Substitutions in a nanobody designed against the toxin RelE

The target is the addiction module toxin RelE from the Parcubacteria group, possibly a single domain of it: MPTLEKLLFKFNKEDRKILEYLISRIASPNWQSLNIKKLKGYQDIFRLRKGKIRIIFIKIGKNIRIINIERRKENTYNL

The starting binder is a nanobody of 125 residues: QVQLQESGGGLVQAGGSLRLSCAASGRTDDISIMGWFRKAPGKEREFVAAISWSSGNVYYADSVKGRFAFSRDNAKNTVYLQMNSLKPEDTAVYYCVALEIRLSGKSIVISAQYWGQGTQVTVSS

In silico complex, binder last:
């Protein structure tokens, strides 16, 4: 059985902590203080941002499916 | 199925301490996160603390950090919330929650949520 830590293995240690926290928060009925935006054109799809991490998830009632977890790339200008 | 039994609530004077317990029974092997939420009168239910079962990492709301300590006893499938330096604004019904999280295809799914009945904490001035 894959544990939550195993499901998040591809992320570094700091990002795994952020992801565990965010997952515990999106399950709650109160998203206060979270940077969550409903995606235009969809009723049940949301984007959550914290720092460089972006999560796209579907929430229908109590059902939550995380469909994408990304780390935003920084554009570093090294000319 | 998972059942959660909460205990340890009560009436306490400001500055006092209480220890909440939540015992999980039933099919507990799939629990990924356990947590505490609270509902105060006139407010929505808010996050208090959570523990990741596999990593052991603990997360706190800013309002309770440094005053509350979340811990677990794996042998008894029980988690605790030690509440110190209690304030009147900590007055609420405290709910235990357990989350099952699994992989479905390539998606991470919160596949089940189990909630306790809540325990009242009242902090008098």
């Amino acid at each position: 059985m894959p544990t939550l830590e195993k499901l998040l293995f591809k992320f570094n240690k700091e990002d795994r902590k952020i992801l565990e926290y965010l997952i515990s928060r999106i399950a709650s009925p109160n998203w206060q203080s979270l940077n969550i935006k409903k995606l235009k054109g969809y009723q049940d799809i949301f984007r959550l941002r914290k720092g460089k991490i972006r999560i796209i998830f579907i929430k229908i009632g109590k059902n939550i499916r995380i469909i994408n977890i990304e780390r935003r790339k920084e554009n570093t200008y090294n000319l | 199925q998972v059942q959660l039994q909460e205990s340890g609530g009560g009436l306490v004077q400001a500055g006092g301490s209480l220890r909440l317990s939540c015992a999980a029974s039933g099919r507990t092997d799939d629990i990924s996160i356990m947590g505490w939420f609270r509902k105060a009168p006139g407010k929505e239910r808010e996050f208090v603390a959570a523990i990741s079962w596999s990593s052991g990492n603990v997360y706190y709301a800013d309002s309770v950090k440094g005053r509350f300590a979340f811990s677990r006893d794996n042998a008894k499938n029980t988690v605790y919330l030690q509440m110190n330096s209690l304030k009147p604004e900590d007055t609420a019904v405290y709910y235990c929650v357990a989350l099952e999280i699994r992989l479905s295809g390539k998606s991470i799914v919160i596949s089940a949520q189990y909630w306790g009945q809540g325990t009242q904490v009242t902090v008098s001035s």

The site spans a helical face and a neighboring strand of the target. Binder CDR2 meets target K17, E20 and Y21, while CDR3 lies over target L4, L7, I23 and A27 and pairs its backbone with target I64 and I66, on either side of R65. The binder's framework rests against target Y21, R25 and the S28 to N30 loop. Numbering is sequential along each chain and follows no antibody scheme.

All structures and binding outcomes here are predictions from modeled complexes, not measurements. Each trial alters the parent, meaning the best design so far, and is compared with it.

Trial 1 applies I101Y/S104W to the starting binder and yields a much looser predicted binder. In the parent, CDR3 residue I101 packs against target L4 and I23, and S104 only grazes target R65. The variant cannot be placed reliably on the target, so its contacts are unknown. Added bulk may be to blame, and the parent stays.

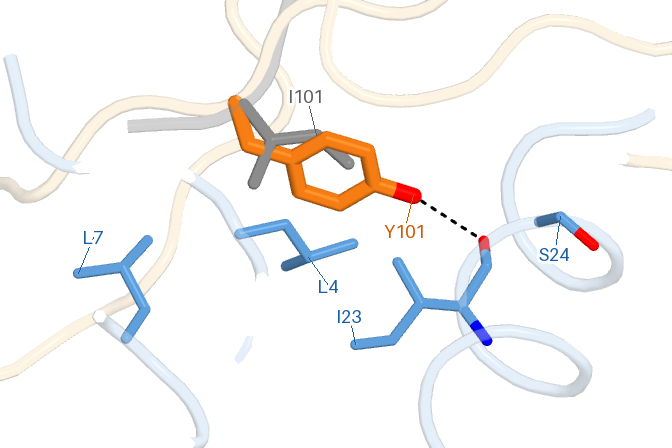
Position of I101Y near target L4, L7, I23 and S24, with the old side chain gray, the new one orange and target residues blue in all close-ups. Dashes in these pictures mark polar contacts in a single prediction; a bond that most other predictions lack is treated as absent in the text.

Trial 2, S104E/S107D, yields a binder predicted to grip the target more firmly. The two CDR3 serines had only brushed or packed against target R65. Both E104 and D107 now form salt bridges with it, and D107 also reaches target I67. Acidic groups complement arginine's positive charge, which probably outweighs the loss of a backbone hydrogen bond between binder R45 and target N30. This variant becomes the parent.

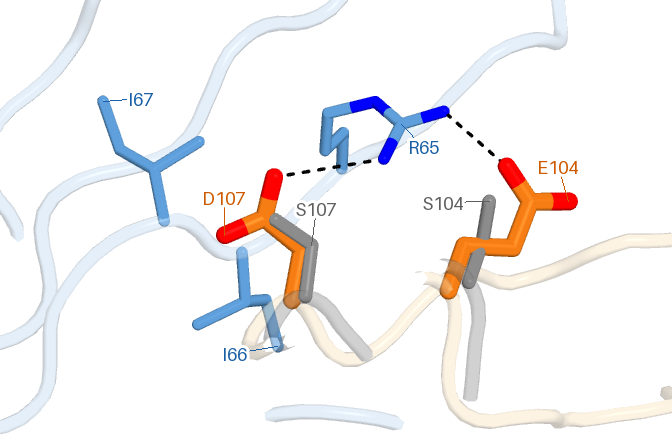
S107D and S104E beside target R65, I66 and I67.

In trial 3, A50S/S54G/R102T is computed to stabilize the complex. In CDR2, S50 gains a hydrogen bond to target S24, which alanine barely reached, while G54 gives up serine's packing on target T3 and its bond to the E5 backbone. CDR3 position 102 skims target L7 before and after. The new bond may help, as may removing a positive charge near a basic target, but the effects cannot be separated. All three substitutions carry forward.

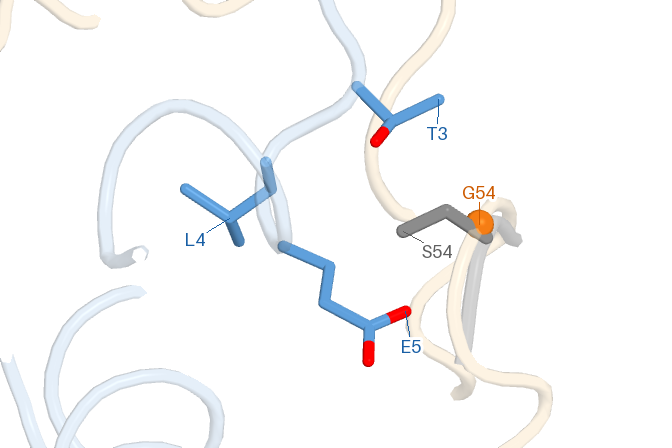
S54G beside target T3, L4 and E5.

In trial 4, the predicted effect of K106V/D107M on binding is strongly negative. Binder position 106 has no lasting contact as either residue. M107, however, loses aspartate's salt bridge and hardly touches target R65 and I66, and binder E104 stops packing on R65. Losing the charge pair is the likely cost, and the parent is kept.

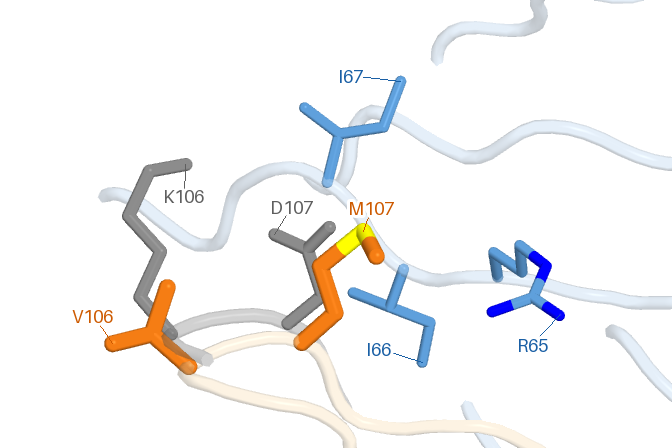
D107M and K106V with target R65, I66 and I67.

When Y59L/I108V is applied in trial 5, contact with the target should weaken sharply. The parent's Y59, in CDR2, packs on target K17, E20 and Y21 and hydrogen-bonds to E20 and the K17 backbone. Its I108, in CDR3, packs and pairs with target I66. Both replacements are smaller and may leave gaps, but no dependable model emerges to show this. Neither is retained.

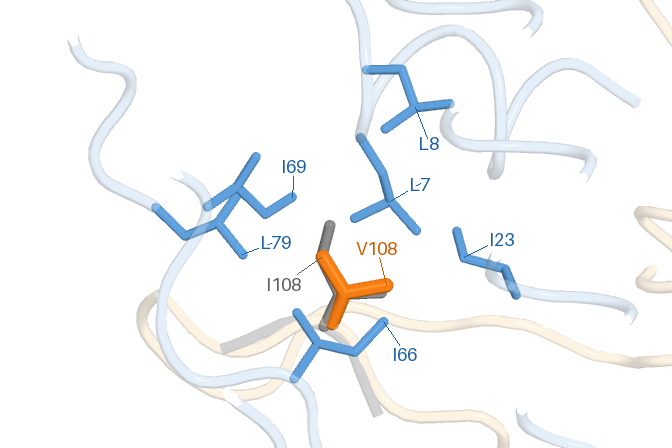
Position of I108V among target L7, L8, I23, I66 and I69.

Compared with the parent, the binder carrying I33W/I110T in trial 6 shows a large loss of predicted affinity. In CDR1, W33 trades isoleucine's packing on target L4 and I23 for S24. In CDR3, T110 abandons the nonpolar patch of target I23, A27 and I64 and hydrogen-bonds to the A27 backbone. The binder shifts, so that position 110 pairs with target K62 instead of I64, and position 108 pairs with I64. This suggests that the isoleucines help hold the strands in register. The parent stands.

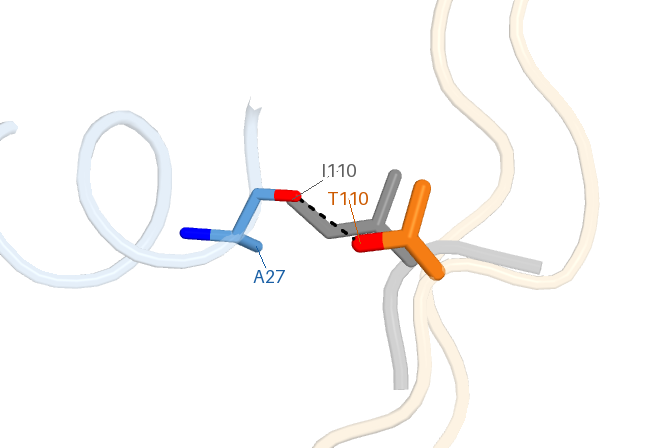
I110T near target A27, with the old binder laid onto the new pose.

Trial 7 applies I101D/I110M and yields a far looser binder in the prediction. The parent's I101 touches target L4, and its I110 covers target I23, A27 and I64. Aspartate would put a charge against a nonpolar surface, and methionine is longer and more flexible than isoleucine. With no trustworthy placement of the variant, these remain possible explanations. Both are dropped.

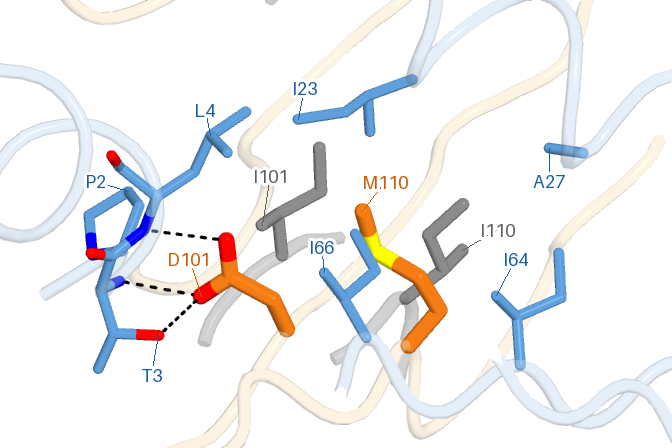
Positions of I110M and I101D with target L4, I23, A27, I64 and I66.

Trial 8, L103A/D107S/I108L, yields a binder expected to grip less firmly. In CDR3, A103 barely reaches target L7, on which leucine packed. S107 still touches target R65 but has no salt bridge. L108 keeps its backbone pairing with target I66 while its side chain moves from I66 to L7, and binder I110 loses target I23. The missing charge and the altered packing could each contribute, and the parent remains.

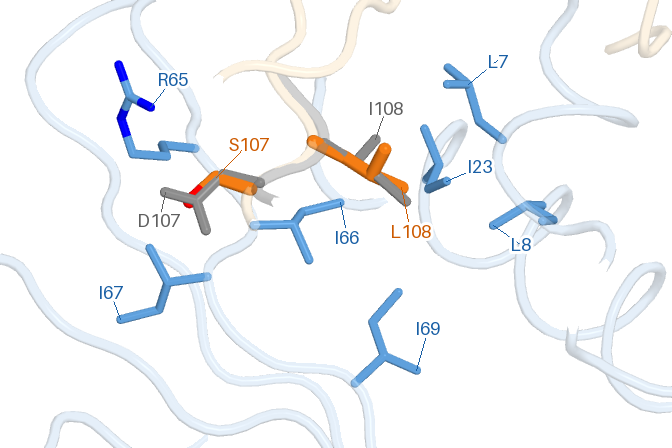
I108L and D107S with target L7, I23, R65, I66 and I67.

In trial 9, I33V/S55N/Y59F is predicted to destabilize the complex greatly. The shorter V33 only grazes target L4 and S24. N55 preserves serine's hydrogen bond to target E20 and adds contact with E5. F59 keeps the ring packing but, lacking a hydroxyl, loses the bonds to target E20 and K17. Thinner packing and fewer polar contacts plausibly add up, and the variant is discarded.

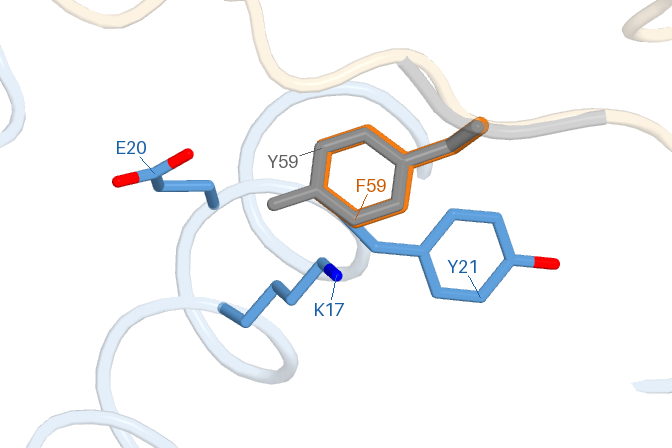
Y59F against target K17, E20 and Y21.

In trial 10, the modeled effect of D30I/I101Y/E104Y is strongly negative. CDR1 position 30 loses its faint contact with target M1. Y101 extends beyond target L4 to M1, T3 and L7 and hydrogen-bonds to the backbone there. Y104 packs on target R65 but cannot form glutamate's salt bridge, and binder S50 and Y59 lose their bonds to target S24 and K17. The new contacts apparently do not repay these losses, so the parent stays.

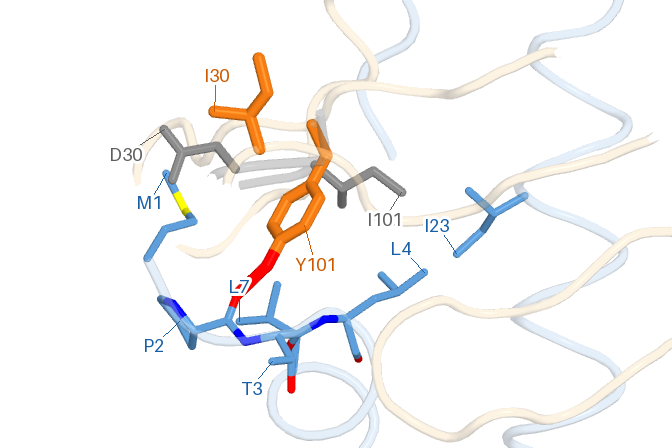
I101Y and D30I with target M1, P2, T3, L4 and L7.

When S50A/I108F is applied in trial 11, contact with the target should weaken greatly. Returning binder position 50 to alanine removes the hydrogen bond to target S24. F108 remains paired with target I66 and also reaches L7 and I69, but binder I110 loses target I23. The ring may disturb neighboring packing, though its share of the loss is unknown. Neither change is kept.

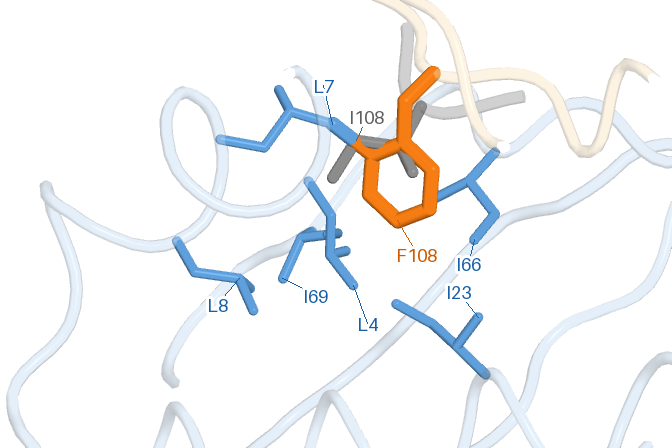
I108F among target L7, I23, I66 and I69.

Relative to the parent, the binder carrying I33K/Y59F/T102I in trial 12 shows a loss of predicted affinity. K33 keeps contact with target L4, leaves I23, and hydrogen-bonds to S24 and the E20 backbone. I102 moves from the edge of target L7 onto M1. F59 again retains its packing without tyrosine's hydrogen bonds, a deficit shared with trial 9 that the new contacts may only partly offset. The parent is unchanged.

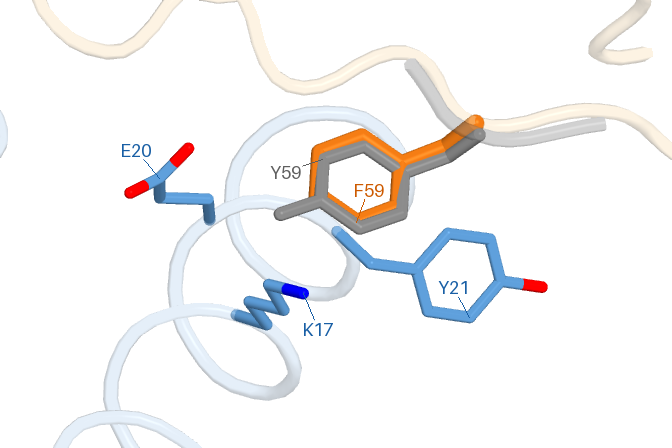
Y59F beside target K17, E20 and Y21.

Trial 13 applies D30L/D107T/V109T and yields a much looser modeled binder. L30 packs on target M1, which aspartate barely met, and T109 lies against target R65 as valine did. T107 touches target R65 and I66 without a salt bridge, and binder E104 again loses its packing on R65. As in trials 4 and 8, removing D107 seems to unsettle the whole acidic pair. The parent is retained.

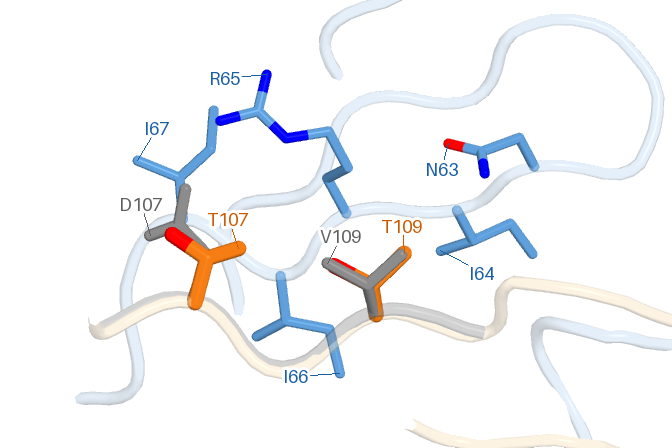
D107T and V109T along target I64, R65, I66 and I67.

Trial 14, L99V/I108V, yields a binder predicted to grip far less firmly. In CDR3, V99 still packs on target A27, and V108 keeps its contacts with target I66 and adds L7. Nearby, binder L103 slips from target L7 to T3, and I110 loses target I23. Shorter side chains may let the loop settle differently, but the contacts do not readily explain so large a drop. The variant is set aside.

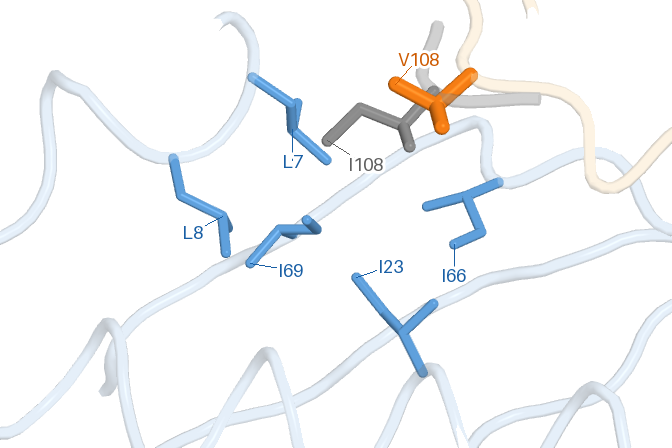
I108V among target L7, L8, I23, I66 and I69.

In trial 15, Y59L/I110F is computed to destabilize the complex severely. Leucine removes the ring and hydroxyl that binder Y59 presents to target K17, E20 and Y21, while phenylalanine may be too large for the space I110 fills beside target I23, A27 and I64. The modeled placement is too uncertain to tell, and the parent holds.

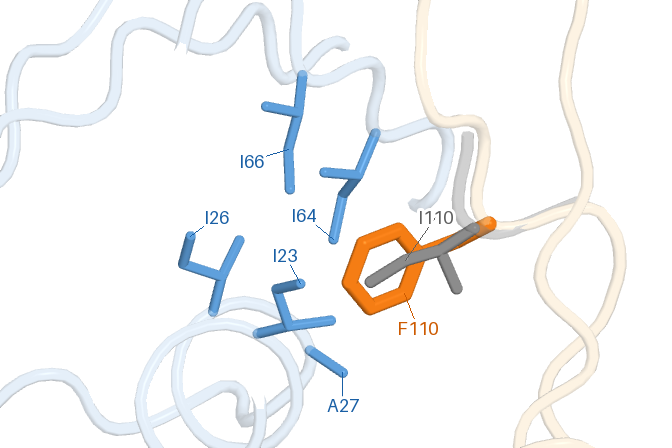
Position of I110F near target I23, I26, A27, I64 and I66.

In trial 16, the expected effect of S52N/Y59E is strongly negative. In the parent, CDR2 residues S52 and Y59 both hydrogen-bond to target E20. A glutamate at 59 would lose the ring and could repel that carboxylate, although the variant gives no reliable complex to inspect. Both substitutions are dropped.

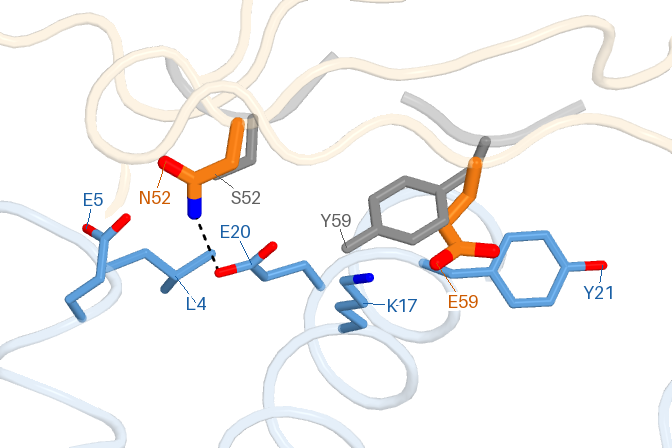
Positions of Y59E and S52N near target K17, E20 and Y21.

When S52G/L103A is applied in trial 17, contact with the target should strengthen. G52 gives up serine's hydrogen bond and most of its contact with target E20, while A103 still packs on target L7. Binder I33 now reaches E20, framework E44 meets target Q32, and the V58 backbone bonds to target K17. Meanwhile, binder S50, N57 and Y59 lose bonds to target S24, E20 and K17, respectively. Smaller side chains may let the loops seat better, but the contacts alone do not explain the gain. L103A also appeared in trial 8, so its companions seem to matter. This variant becomes the parent.

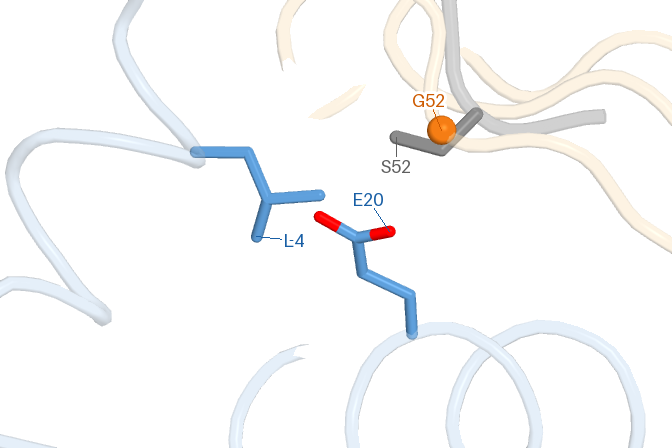
S52G near target L4 and E20.

Against this new parent, the binder carrying I101L/I108W/Q113Y in trial 18 shows a loss of predicted affinity. L101 keeps target L4 and adds T3. By now the parent's I108 nestles among target L4, L7, I23 and I66, whereas W108 lies against T3, K6 and L7, though still paired with the I66 backbone. In CDR3, Y113 packs on target A27 and S28 but loses glutamine's bond to the A27 backbone. Tryptophan probably fits the nonpolar pocket poorly, and the parent is kept.

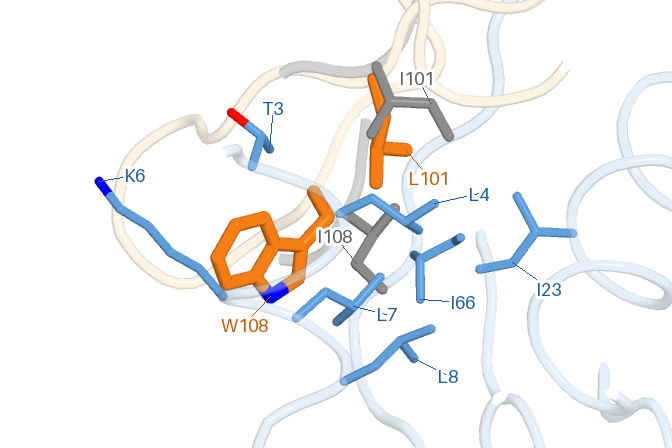
I108W and I101L with target T3, L4, K6, L7, I23 and I66.

The best design overall comes from trial 17. It carries A50S/S52G/S54G/R102T/L103A/S104E/S107D and is predicted to bind far better than the start, with a confidently modeled interface.

Final sequence: QVQLQESGGGLVQAGGSLRLSCAASGRTDDISIMGWFRKAPGKEREFVASIGWGSGNVYYADSVKGRFAFSRDNAKNTVYLQMNSLKPEDTAVYYCVALEITAEGKDIVISAQYWGQGTQVTVSS

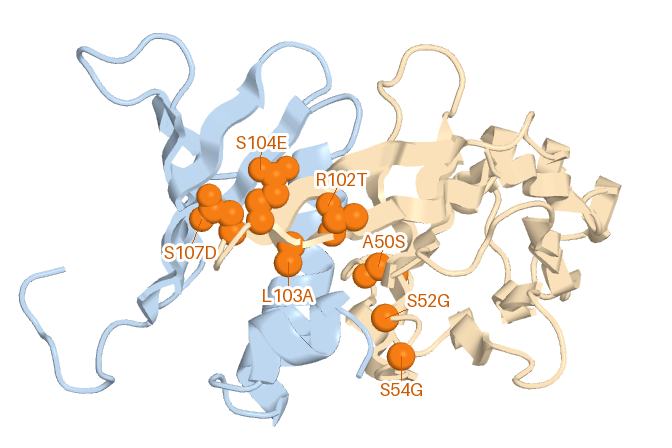
The final complex, with the target pale blue, the binder pale orange and side chains that differ from the start as orange spheres.

For this target, the predictions favor acidic residues at binder positions 104 and 107, facing target R65, and a CDR3 backbone paired with target I64 and I66. They favor medium-sized aliphatic side chains, I33, L99, I101, I108 and I110, over the nonpolar surface around target L4, L7, I23 and A27. Tyrosine is preferred at binder position 59, against target K17 and Y21, though its final role appears to be mainly packing. Small residues suit binder positions 50, 52, 54 and 103, while framework F37, F47 and W115 supply further packing.

The predictions disfavor neutralizing the acidic pair, replacing Y59, and putting bulky, polar or even subtly reshaped side chains in place of the interface isoleucines. Because every trial combines substitutions, these preferences are inferences, firmest where they recur, as at binder positions 59, 107, 108 and 110.